# Swapping side chains on a minibinder for a PilZ domain protein

Our target was a PilZ domain-containing protein from Gammaproteobacteria: MPREFDEKRDFVRVYVDCPVLYRHPGSREVAEGQAKNLSGRGMMFIAQQELPVDSEVEISISPENELTPSLNAVVKVVRVARYRKGEGYEIGAVIKQVLDEE

We began with this 72-residue minibinder: HIEEQIEEAIRIDRTMRGIFRDMKRYFRRLYRKRKISKKEAERAIQDVDEAAVIHWIVMPFLNKFLLELKNQ

Picture the site as a hydrophobic patch, including target L38, I61, L71 and I95, bordered by loops carrying R41, L67 and D100. The binder laid its second helix across the patch, while its first helix reached the rim.

Each step made one or two swaps in the parent sequence, the best design up to that point. The structures, and every verdict on binding, came from computation rather than measurement.

## Step 1: R21→E

Binder R21, on the first helix, rested against target D100. Reversing its charge was predicted to be very harmful. The binder could no longer be placed reliably, so there were no new contacts to read, but the target's acidic D100, E101 and E102 may have repelled the glutamate.

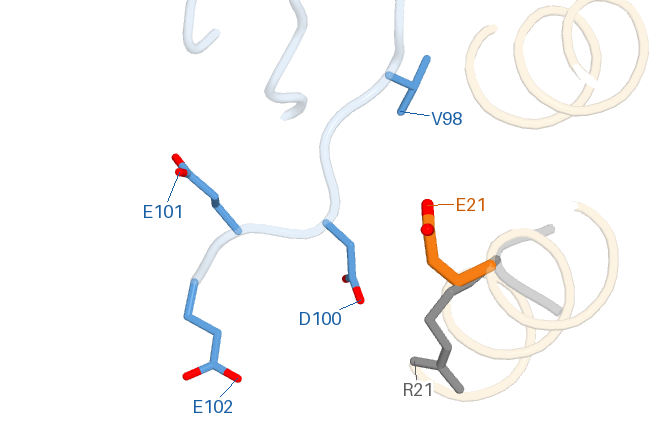
Binder R21→E near target V98 and D100–E102, with the old side chain gray, the new one orange and target residues blue. Dashes in these pictures mark polar contacts in a single prediction; only those that persist from model to model count as bonds in the text.

## Step 2: I54→V

On the second helix, binder I54 only grazed target G40. Shortening it was predicted to be harmless, though no gain. Valine touched target F11, perhaps trading one marginal contact for another, and the parent sequence kept I54.

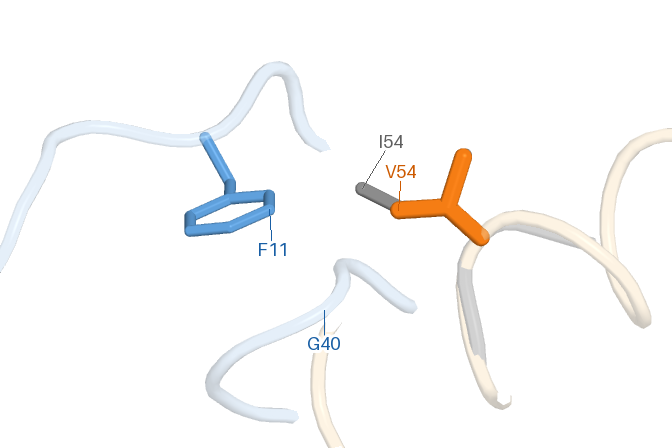
Binder I54→V beside target F11 and G40.

## Step 3: R21→F + K24→R

Both old residues met target D100: R21 lay against it, while K24 formed a salt bridge and also hydrogen-bonded to the backbone of target V98. The pair was predicted to be harmful. Both D100 contacts survived and binder P60 reached target T68, but the backbone bond disappeared, as did a salt bridge from binder R25 to target E102. Those losses probably mattered, although this step could not separate the swaps.

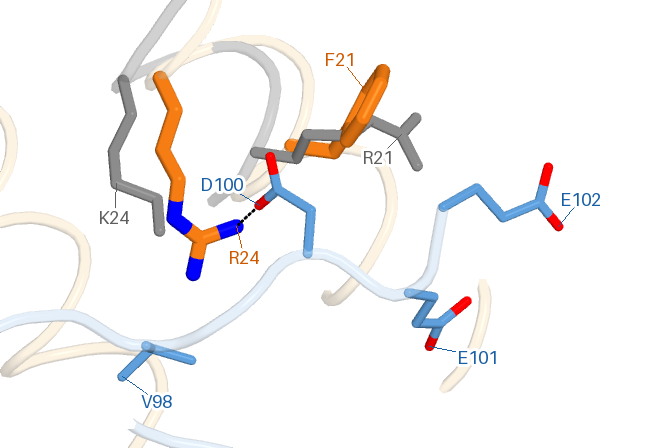
Binder R21→F + K24→R with target V98 and D100–E102.

## Step 4: D47→W

Binder D47 sat on the second helix with no lasting target contact. In the prediction, tryptophan there was harmless and no better. It found no steady partner either, which may explain why its bulk was tolerated. Binder R25 lost its bridge to target E102, and the swap was not kept.

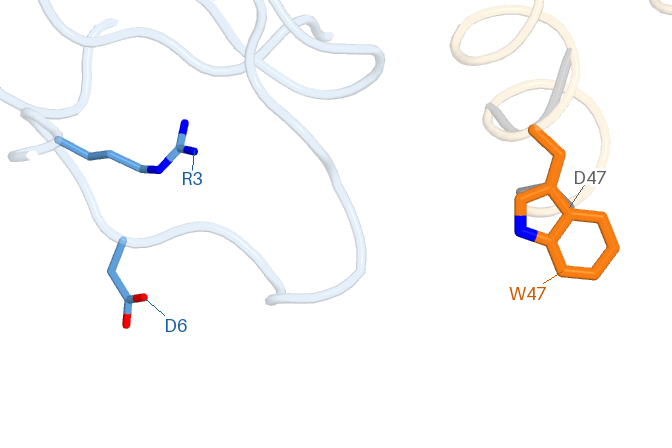
Binder D47→W with target R3 and D6.

## Step 5: K24→H

Recall that binder K24 held both target D100 and the V98 backbone. Histidine was predicted to be severely harmful. No trustworthy bound arrangement emerged; being shorter and mostly uncharged, histidine could probably do neither of lysine's jobs.

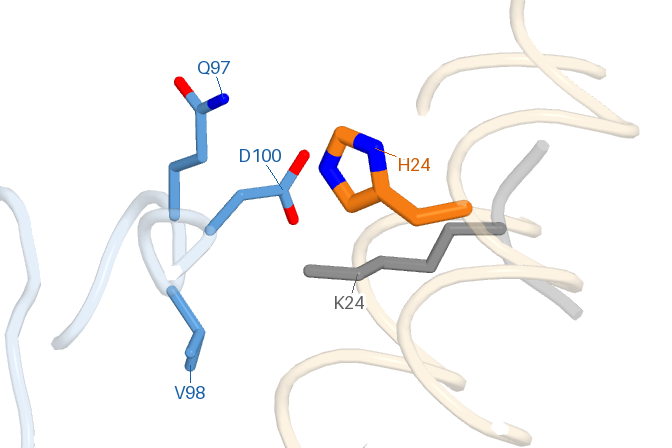
Binder K24→H near target Q97, V98 and D100.

## Step 6: R17→A + E50→D

Binder R17, on the first helix, touched target P69, and E50, on the second, lay against target F11, G40 and R41. Shortening both was very harmful by prediction. The model could not settle on a dependable complex, possibly because both helices lost reach at once, and neither swap could be singled out.

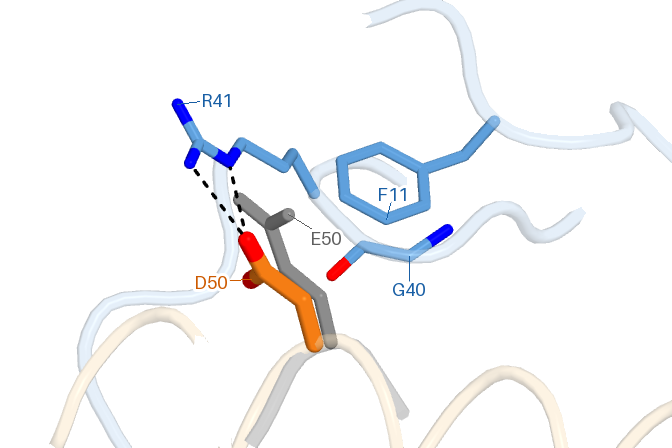
Binder E50→D with target F11, G40 and R41.

## Step 7: H1→N + D47→N

Neither H1, at the binder's tip, nor D47 had a steady partner on the target. Together these swaps were predicted to be helpful, and both entered the parent sequence. The asparagines made no lasting contacts, and binder I6 let go of target L67. The contacts did not explain the gain or reveal which swap supplied it.

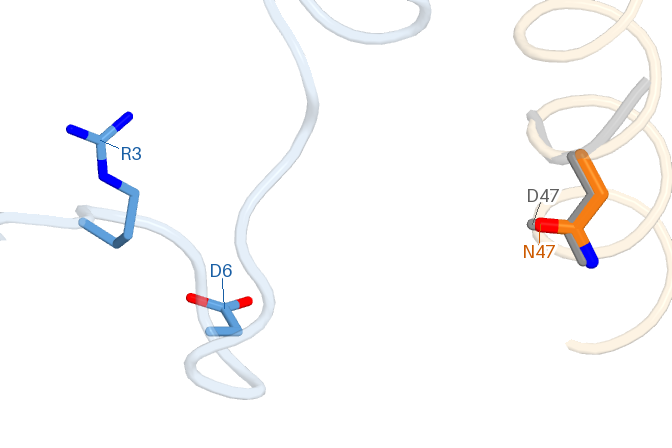
Binder D47→N with target R3 and D6.

## Step 8: N63→I

Late in the second helix, binder N63 leaned on target L67. Isoleucine was predicted to be helpful and was carried forward. It touched the same leucine, plausibly a better match for a nonpolar side chain. Other contacts shifted too: binder D13 gained target T68, binder W56 lost it, and the binder's own L67 left target L67.

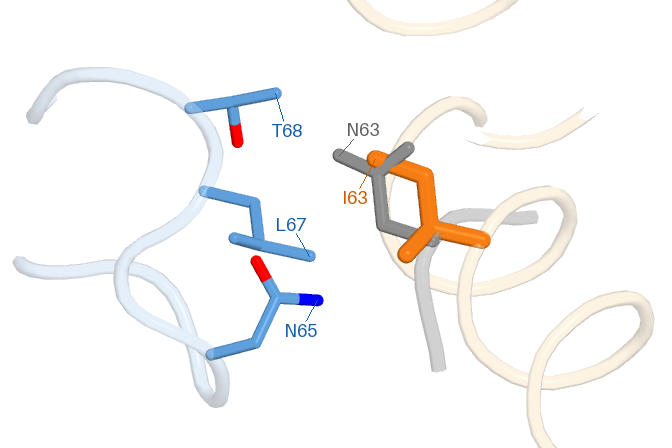
Binder N63→I beside target N65, L67 and T68.

## Step 9: K24→Y + W56→F

Binder K24 still gripped target V98 and D100. Binder W56 nestled among target L38, I61, S62, P63, S70 and L71, hydrogen-bonding to the P69 backbone. Replacing both was predicted to be highly harmful. Tyrosine merely brushed V98, and binder R21 slipped off D100. Phenylalanine kept most of the packing but had no ring NH to offer P69. Lost polar anchors were the likely cause, with each swap's share unknown.

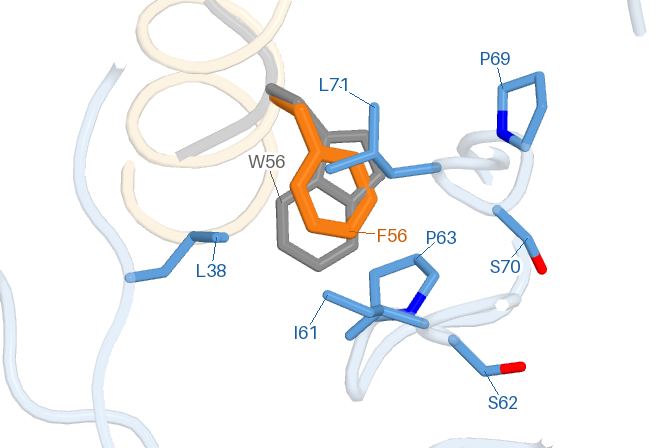
Binder W56→F among target L38, I61–P63 and P69–L71.

## Step 10: K24→R

Here binder K24, the partner of target V98 and D100, became arginine on its own. The prediction was that this was harmful. Arginine kept the salt bridge and touched V98, but lacked the backbone hydrogen bond, as in step 3. Positive charge alone apparently fell short; lysine's geometry seemed to count too.

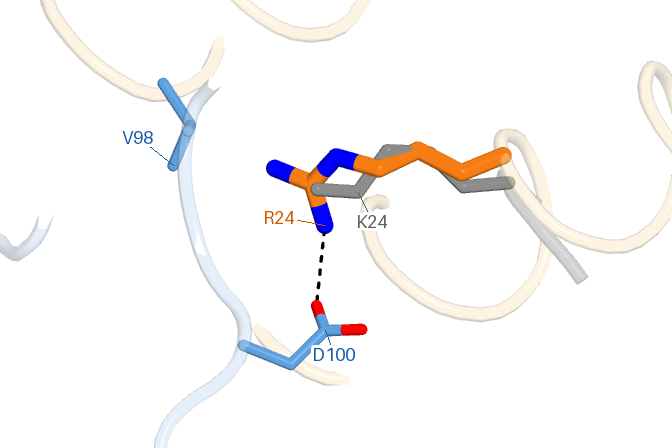
Binder K24→R with target V98 and D100.

## Step 11: E50→D

In the parent sequence, binder E50 lay against target G40 and R41, forming a salt bridge with the latter. Removing one methylene was predicted to be harmful. Aspartate kept the bridge and, along with binder I54, touched target F11, but it left G40. Glutamate's length probably fitted this loop better.

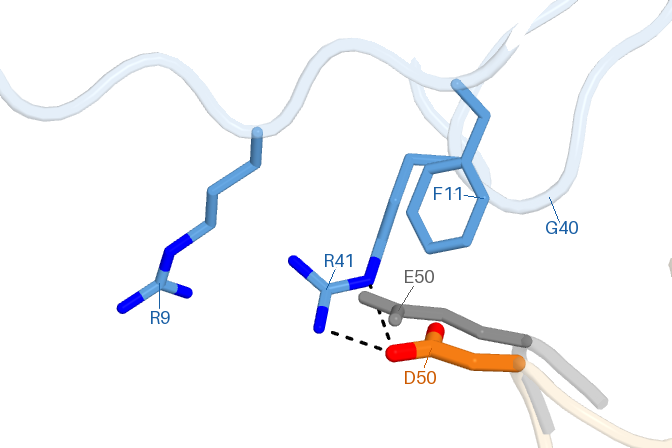
Binder E50→D near target R9, F11, G40 and R41.

## Step 12: I10→V + D49→N

Binder I10, on the first helix, touched target L67, while D49, on the second, hydrogen-bonded to the target's V98 backbone. This combination came out as harmful in the prediction. Valine scarcely reached L67, and asparagine stayed against V98 without the bond. Either loss could have been responsible.

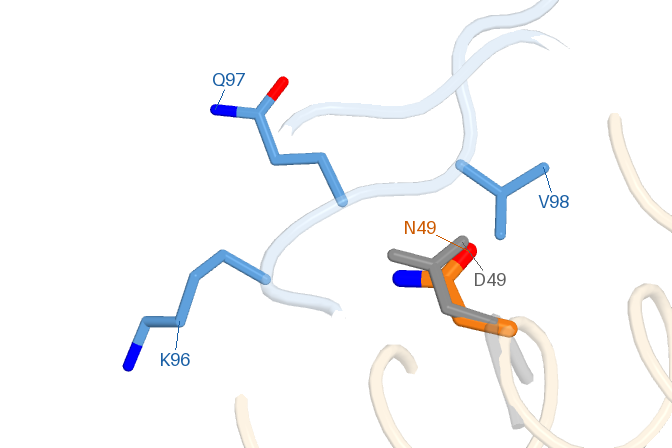
Binder D49→N beside target K96, Q97 and V98.

## Step 13: P60→R

Binder P60, within the second helix, only skimmed target P63 and N65. Arginine was predicted to be helpful and joined the parent sequence. It hydrogen-bonded to the backbone of target V16 and settled against C18 and P63. Binder L67 regained target L67, while binder W56 lost target S70. The longer reach probably paid off, and removing proline may also have steadied the helix.

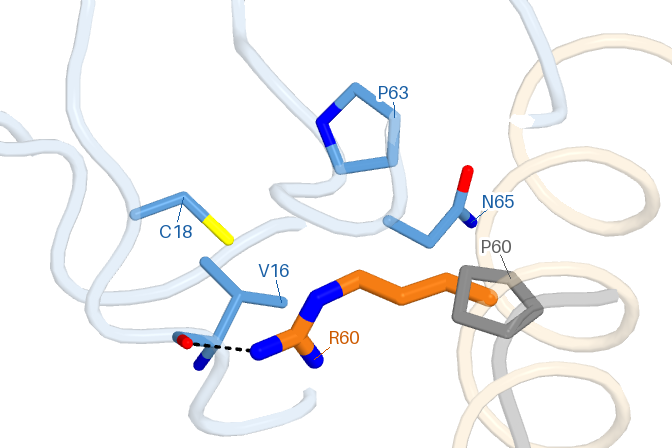
Binder P60→R with target V16, C18, P63 and N65.

## Step 14: I10→A

Binder I10 still rested on target L67. Cutting it to alanine was predicted to be harmful. That contact vanished and several others rearranged: binder D13 left target T68, for instance, while binder R60 gained a salt bridge to target E64. Consistent with step 12, the leucine seemed to need a sizeable nonpolar neighbour.

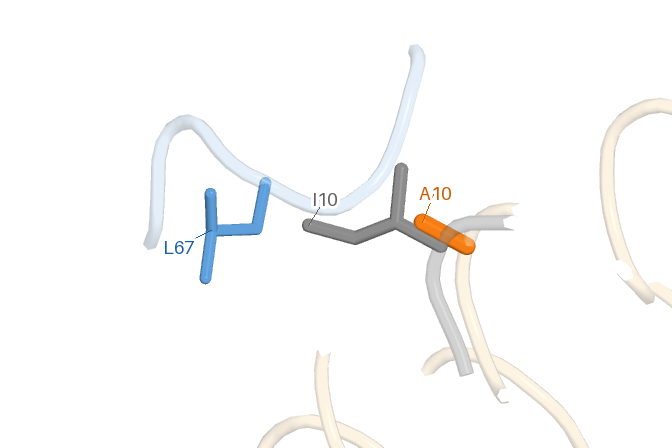
Binder I10→A beside target L67.

## Step 15: F61→Y

Binder F61, on the second helix, had no persistent target contact. Adding a hydroxyl was predicted to be harmless, leaving binding about level. Tyrosine touched target V14 and hydrogen-bonded to the Y15 backbone, perhaps only repaying the cost of shedding water. The parent sequence retained F61.

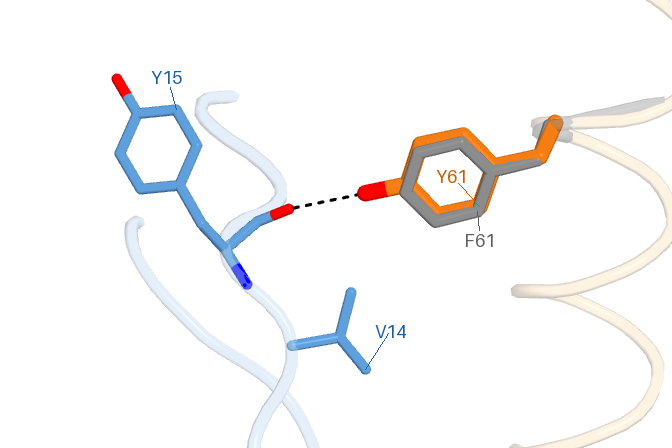
Binder F61→Y with target V14 and Y15.

## Step 16: W56→M + R60→F

Binder W56 filled the hydrophobic patch and bonded to the target's P69 backbone; R60 bonded to the V16 backbone and touched C18 and P63. The double swap was predicted to be very harmful. Methionine retained only target L71, and phenylalanine only P63. New bonds from binder R17 to the target backbone at P69 and S70 apparently could not compensate, though the blame could not be divided between the swaps.

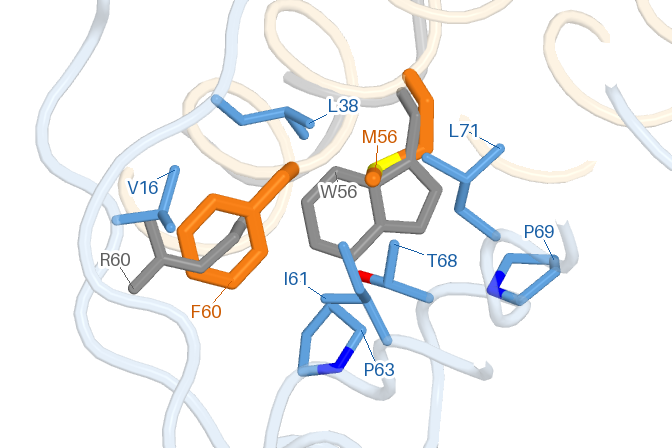
Binder W56→M + R60→F among target V16, L38, I61, P63, T68, P69 and L71.

## H1→N + D47→N + P60→R + N63→I

The best design overall came from step 13. It carried these four swaps and was predicted to bind far better than the starting minibinder.

Its sequence was: NIEEQIEEAIRIDRTMRGIFRDMKRYFRRLYRKRKISKKEAERAIQNVDEAAVIHWIVMRFLIKFLLELKNQ

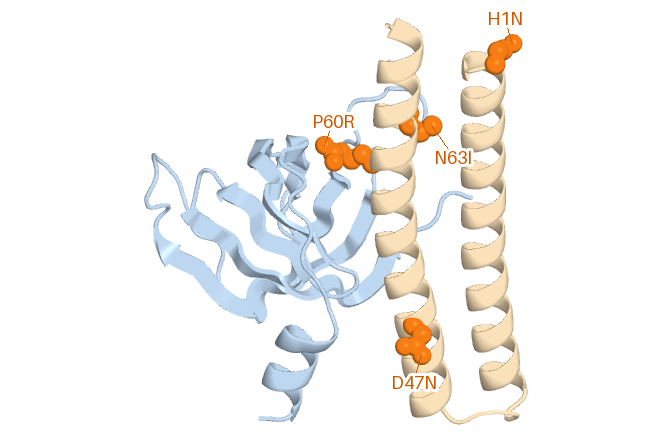
The whole final complex, with the target pale blue, the binder pale orange and the side chains changed from the start as orange spheres.

So what did this target want from a binder? The predictions favored a nonpolar centre of V53, W56 and I57 over target L38 and its neighbours. Tryptophan offered both bulk and a backbone hydrogen bond, although it was only replaced in paired swaps, and V53 and I57 were never varied.

Around that centre, they favored polar side chains with the right reach: lysine at 24 for target V98 and D100, glutamate at 50 for G40 and R41, arginine at 60 for the V16 backbone, and possibly aspartate at 49 for V98. Near the target loop holding N65 and L67, they favored isoleucine at binder positions 10 and 63. The asparagines at 1 and 47 helped as a pair, for reasons unknown.

The predictions argued against putting an acid at binder position 21, shortening I10 or E50, or surrendering existing hydrogen bonds to the target backbone, even through a swap that preserved the charge.